# Fitting a nanobody to an acidic helical surface

A protein surface crowded with carboxylates poses an awkward chemical problem. Aspartate and glutamate are comfortable in water, and a binder that covers them has to replace that water with well-placed hydrogen bonds or positive charges. The target here, an archaeal DUF309 domain-containing protein, presented such a surface, with acidic side chains along its helices and a few alanine, leucine and aromatic residues among them.

Target sequence: MPPSAQPLSADEEAALEEGCALFDEGKFWHAHESWEDLWNDLKRRSAASNEILLIQGLIQTAALLLHHQRKNRGGVEKQWAKLKPKLDGWTTAWGLDIATHFTVIQSYAEDAGEWTLRAEHHQLPRA

Starting nanobody: QVQLQESGGGLVQSGGSLRLSCAASRNLGSKYDFGWYRQAPGNQRELVASINSDGITNYVDSVKGRFTISRDIAENTVYLQMNSLNPEDTAVYYCKGARRFKSYSLEYWGKGTQVTVSS

All structures and outcomes below were computed rather than measured, and real binding may differ. Nanobody numbering is sequential along the chain.

The nanobody began with two loops on the target. CDR1 (including R26 to Y32) lay along the target's A10 to E18 and reached D41, while CDR3 (including R99 to L106) met the target's E18 and its W29 to D37 stretch. A script chose the substitutions, all in the nanobody, and each mutant was built on the running best and compared with it.

## Where CDR1 and CDR3 met the helices

Adding K31R/I56G/K102R was predicted to make binding tighter. In CDR1, K31 had formed a salt bridge with the target's D41. Arginine kept it, added packing and a salt bridge with D37, and hydrogen-bonded to the backbone of D11, as suits a broad guanidinium group with several donors. Position 56 in CDR2 had no steady contact, position 102 in CDR3 only grazed the target's E33, and the nanobody's Y104 lost a hydrogen bond to S34. R31 was a plausible source of the gain, but it was not tested alone. All three substitutions were carried forward.

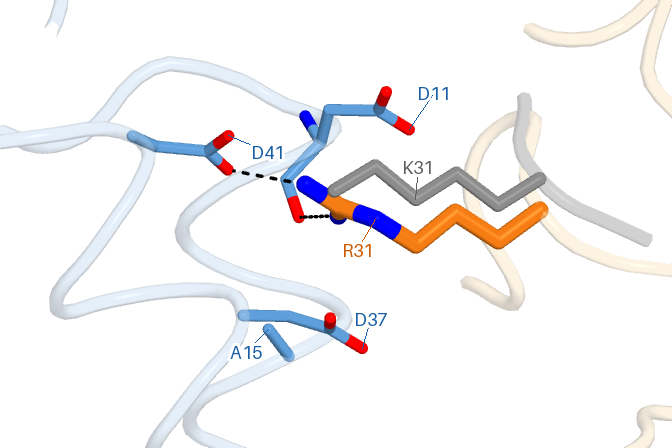
K31R beside the target's D11, D37 and D41, with the old side chain in gray, the new one in orange and target residues in blue. Only one of the repeated predictions is pictured each time, with dashes for its possible hydrogen bonds; the text follows the consensus of the predictions, so the two can differ.

The L28I/R99V/S103G mutant was scored as strongly detrimental to predicted binding, and could not be placed on the target with confidence. L28 had only brushed the target's A14, but R99 had formed salt bridges with E18 and D37, and S103 had hydrogen-bonded to W29 and E33. Valine and glycine lack the groups for those bonds, so either could have been responsible.

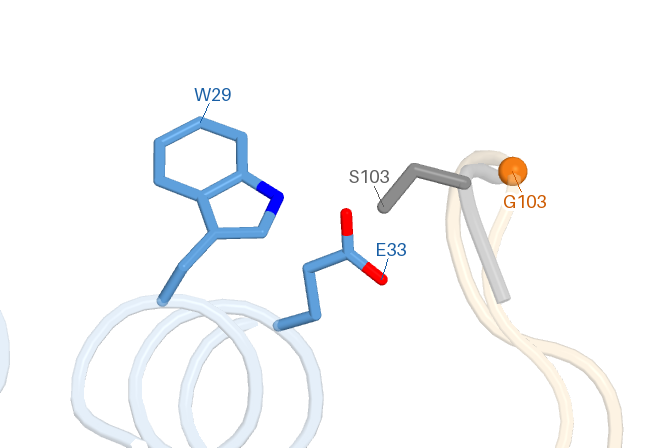
S103G laid onto the earlier design's pose, near the target's W29 and E33.

With F101K, modelled binding held steady. This CDR3 phenylalanine had packed against the target's E33, whereas lysine formed salt bridges with E18 and D37. The nanobody's R102 also gained a salt bridge with E36, but its R31 lost some contacts and came close to the target's like-charged R44. Gains and losses may have cancelled, and the running best was unchanged.

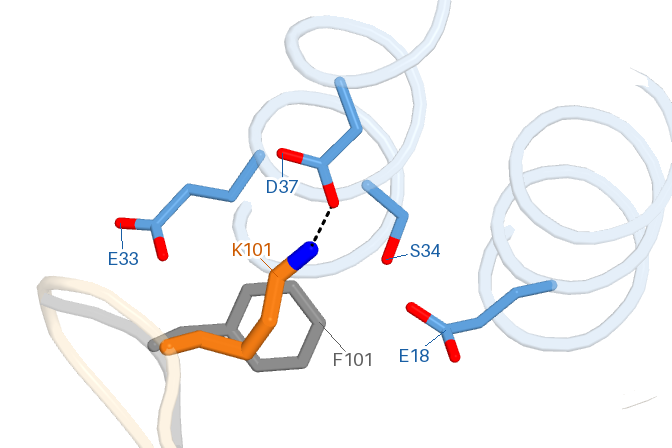
F101K among the target's E18, E33, S34 and D37.

Given N27T/R31F/Y104F, predicted binding dropped sharply, and no reliable pose emerged. N27 had hydrogen-bonded to the backbone of the target's A10 and rested on A14. R31 had paired with D37 and D41, and Y104 had packed against H30 and E33 while bonding to the H30 backbone. The mutant removed an amide, a charge and a hydroxyl at once, so their costs could not be separated.

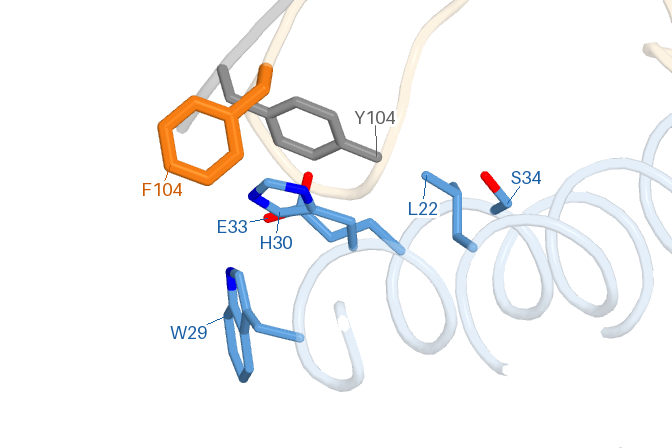
Y104F laid onto the earlier design's pose, near the target's W29, H30 and E33.

Introducing R26I/G29S/Y104K was expected to make binding weaker. In CDR1, packing at position 26 moved from the target's E18 to E17, and position 29 still only skimmed D11 and A14. K104 made a backbone hydrogen bond to H30 but lost the tyrosine's packing on H30 and E33, and the nanobody's L106 came away from E18. A flat ring may suit that patch better than a flexible charged chain, though the other substitutions could have contributed.

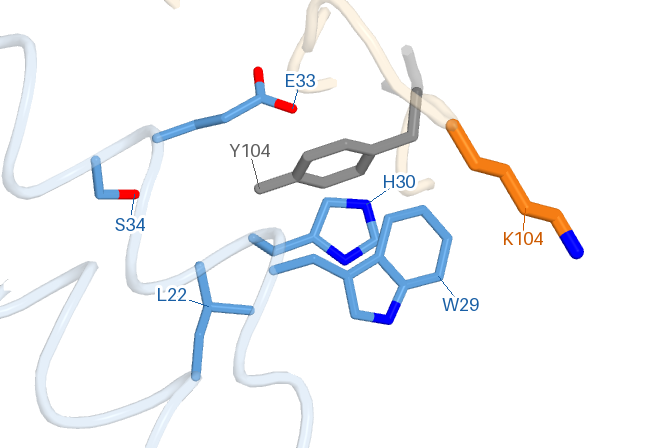
Y104K beside the target's W29, H30 and E33.

The computed verdict on L28G/S30N/L106G was severely detrimental, with no dependable model of the complex. S30 had held the target's D11 through both its backbone and its hydroxyl, L106 had packed on E18, and L28 had lightly touched A14. The two glycines removed nonpolar surface and probably loosened both loops, while asparagine may have fitted D11 poorly.

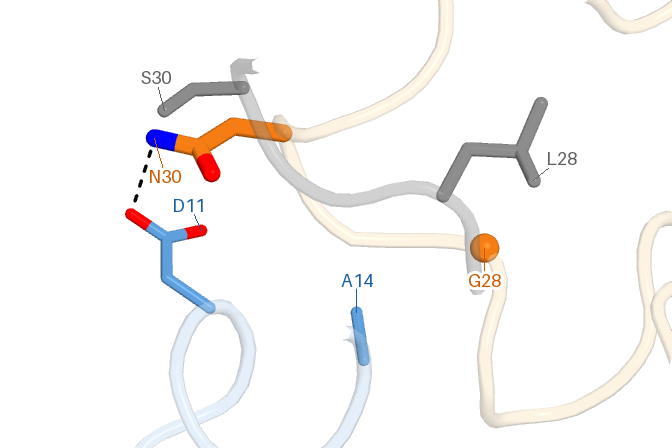
S30N and L28G near the target's D11 and A14.

## Around the target's D11, E18 and D37

With Y32V/R99K, predicted binding weakened greatly, and the nanobody's placement became uncertain. Both original residues had engaged the target's E18, Y32 through a hydrogen bond and R99 through a salt bridge, with R99 also reaching D37. Lysine kept the charge with a shorter reach, and valine offered no hydrogen-bonding group. The pair could not show whether lysine alone would be tolerated.

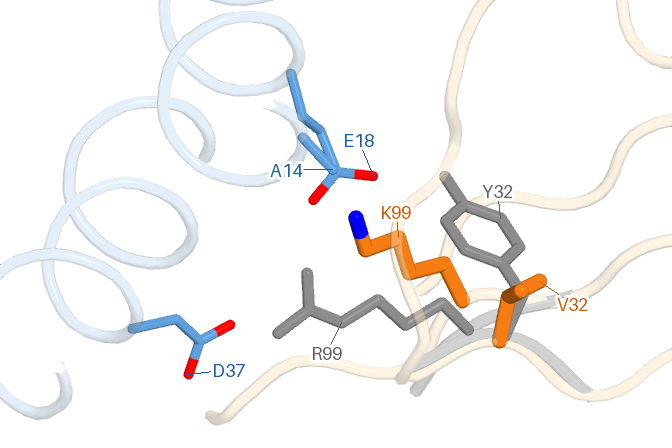
R99K and Y32V laid onto the earlier design's pose, near the target's E18 and D37.

Modelled binding fell steeply given L28M/S30W, again without a convincing pose. L28 had made little contact with the target's A14, whereas S30 had been closely bonded to D11. Swapping that small hydroxyl for a bulky indole was the likelier culprit, although neither substitution was isolated.

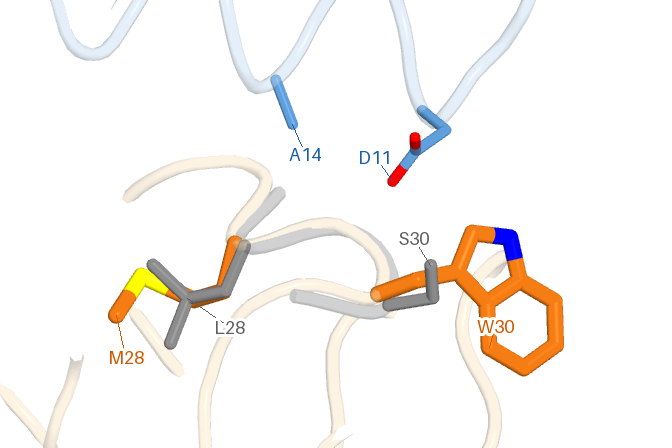
S30W and L28M near the target's D11 and A14.

Y32V on its own was predicted to make binding far weaker, leaving no trustworthy pose. Valine could neither reach as far as tyrosine nor replace its hydrogen bond to the target's E18. This substitution was therefore enough to account for the Y32V/R99K result.

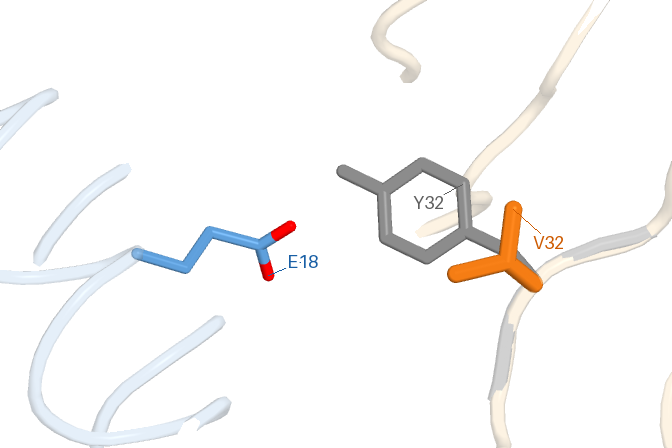
Y32V laid onto the earlier design's pose, beside the target's E18.

The R99Y mutant was judged highly detrimental to computed binding, and its position on the target was unresolved. Arginine had spanned the target's E18 and D37. Tyrosine can donate a hydrogen bond but cannot offset two neighbouring negative charges, which suggested that this spot needed a cation.

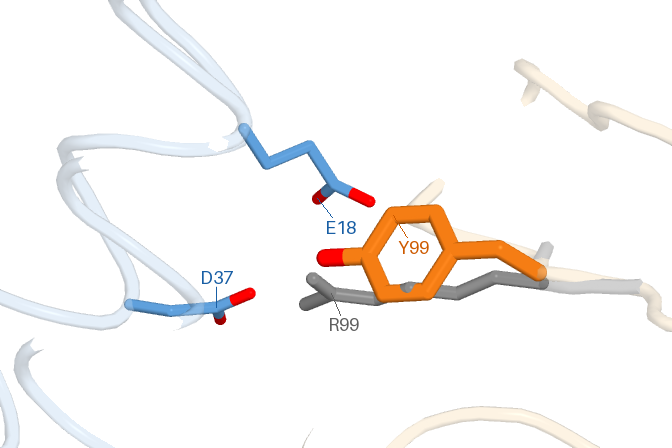
R99Y laid onto the earlier design's pose, near the target's E18 and D37.

With L28F/F101K, predicted binding improved. K101 again traded packing on the target's E33 for salt bridges with E18 and D37. The nanobody's N27 gained hydrogen bonds to E13 and E17, while its R31 gave up packing on D37 and a backbone bond to D11, packing on D11 instead. Since F101K alone had been neutral, L28F made the difference, at least alongside lysine. Like leucine, F28 hardly met the target's A14, so it may have acted by shaping CDR1. This mutant became the running best.

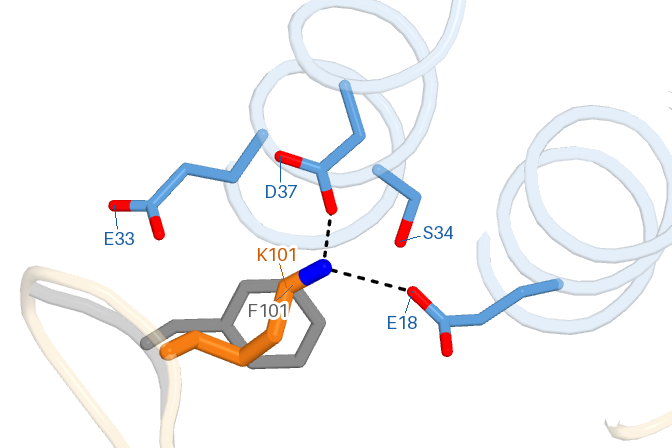
F101K with the target's E18, E33, S34 and D37.

Given Y32W, expected binding dropped. Tryptophan preserved a hydrogen bond to the target's E18, and the nanobody's R102 gained packing on E33, so the contacts did not explain the decline. Together with the valine result, it suggested that tyrosine's shape mattered as well as its ability to donate a bond.

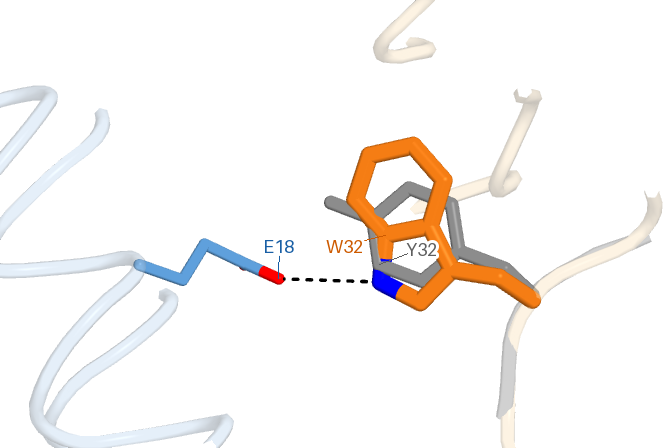
Y32W beside the target's E18.

## The flanks of the loops, from L22 to E13

Adding R31E/L106F was predicted to weaken binding greatly, and the complex could not be modelled reliably. In the running best, R31 had formed salt bridges with the target's D11 and D41, despite lying near R44, and L106 had packed against E18 and L22. Glutamate would have put a negative charge beside two aspartates, while phenylalanine added bulk. Either might have been costly.

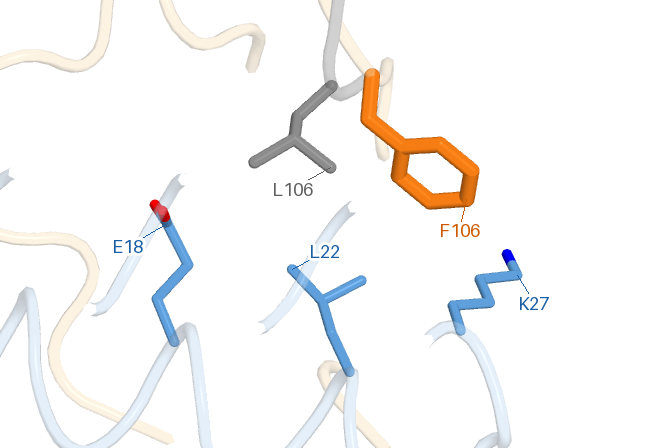
L106F laid onto the earlier design's pose, near the target's E18, L22 and K27.

The L106D mutant was scored as detrimental to modelled binding. Leucine's packing on the target's E18 and L22 gave way to a carboxylate close to E18, a likely repulsion. Elsewhere the nanobody's K101 gained a hydrogen bond to S34, but its salt bridge with D37 was lost, as were the bonds from N27 to E13 and R31 to D11.

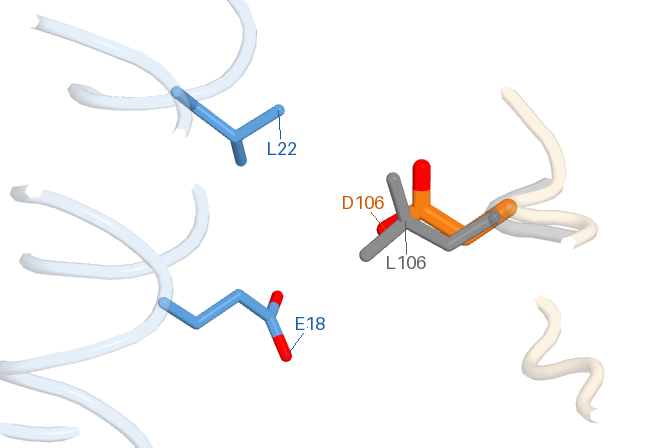
L106D beside the target's E18 and L22.

With L106F alone, predicted binding weakened greatly. The ring still packed on the target's E18 and L22, but the nanobody's R31 lost its salt bridge with D11 and S103 its hydrogen bond to W29. The larger side chain may have nudged both loops out of position. It also meant that the R31E/L106F result could not be pinned on charge reversal.

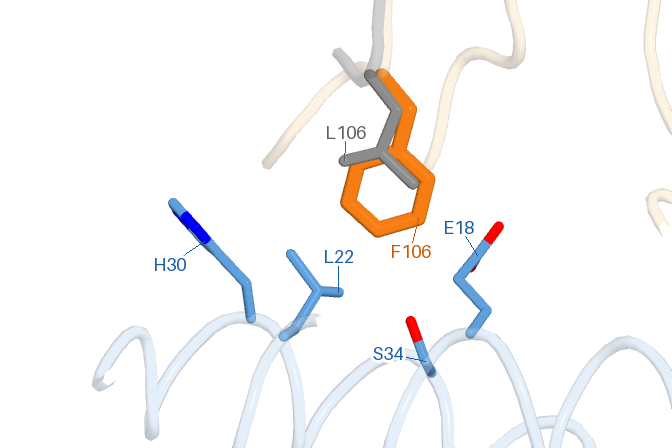
L106F among the target's E18, L22, H30 and S34.

Computed binding rose given S105T. Neither serine nor threonine at this CDR3 position made a steady target contact. The framework residue Q3 gained a hydrogen bond to the target's E25, while Y104 lost its bond to the H30 backbone. Threonine's branched side chain may have steadied the loop, but the contacts gave no clear reason. The substitution was kept.

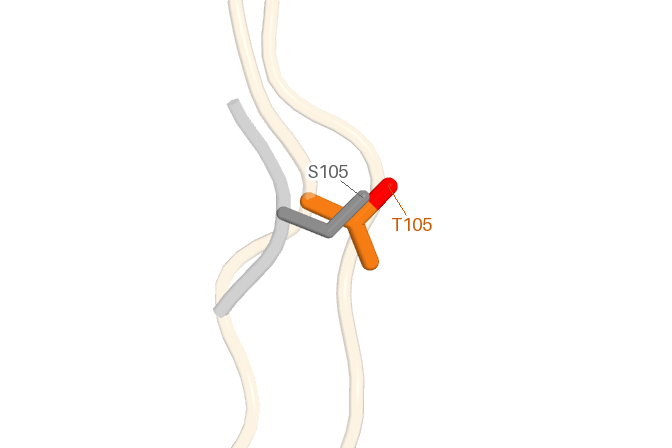
S105T, with no target residue close enough to be drawn.

Introducing N27D/F28A/S103N was expected to make binding much weaker, and gave no credible pose. N27 had hydrogen-bonded to the target's A10, E13 and E17 and packed on A14, and aspartate replaced its amide donor with a negative charge. Alanine removed the ring at position 28, which had just grazed A14, and asparagine altered the small hydroxyl group that had linked W29 and E33. No single cause could be assigned.

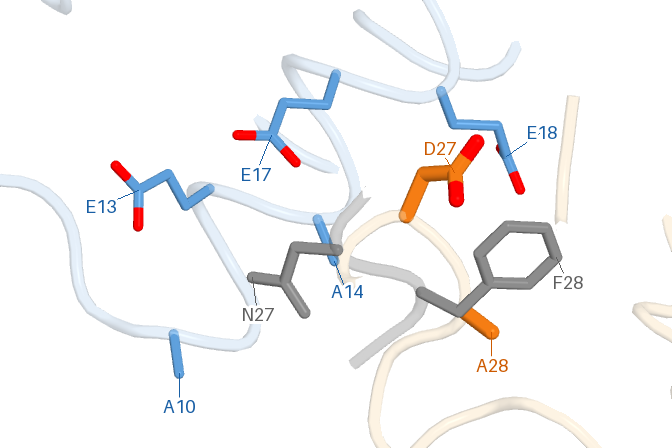
N27D and F28A near the target's A10, E13, A14, E17 and E18.

## The interface as a whole

The best design overall carried L28F/K31R/I56G/F101K/K102R/S105T. It was predicted to bind far better than the starting nanobody, with a confidently modelled interface.

Final nanobody: QVQLQESGGGLVQSGGSLRLSCAASRNFGSRYDFGWYRQAPGNQRELVASINSDGGTNYVDSVKGRFTISRDIAENTVYLQMNSLNPEDTAVYYCKGARRKRSYTLEYWGKGTQVTVSS

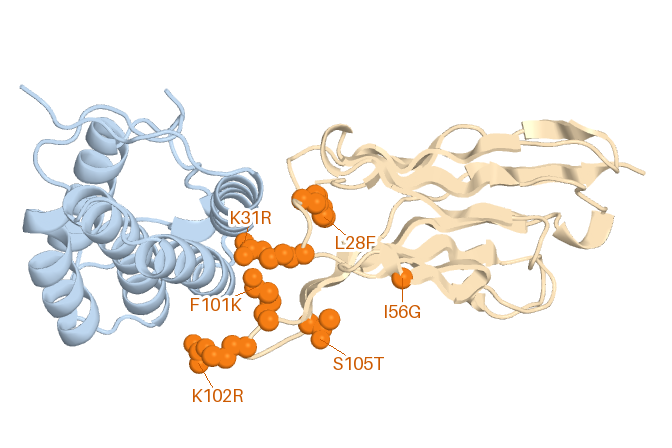
The final complex, with the target in pale blue, the nanobody in pale orange and side chains that differ from the start as orange spheres.

The predictions favored a binder that met the target's E18 and D37 with arginine at position 99, tyrosine at 32 bonding to E18, and leucine at 106 against E18 and L22. Single substitutions gave the firmest evidence for these three. Lysine at 101 also paired with E18 and D37, but its charge brought no predicted gain without phenylalanine at 28. That residue and threonine at 105 seemed to help indirectly.

The other preferences rested on combined substitutions and were less certain. They were arginine at 31 for the target's D11 and D41, arginine at 102 near E36, small hydrogen-bonding side chains at 27, 30 and 103, and tyrosine at 104 against H30 and E33. The predictions argued against losing the charge at 99, placing an acid at 106 beside the target's E18, and enlarging 32 or 106, even when the larger side chain kept the same contacts.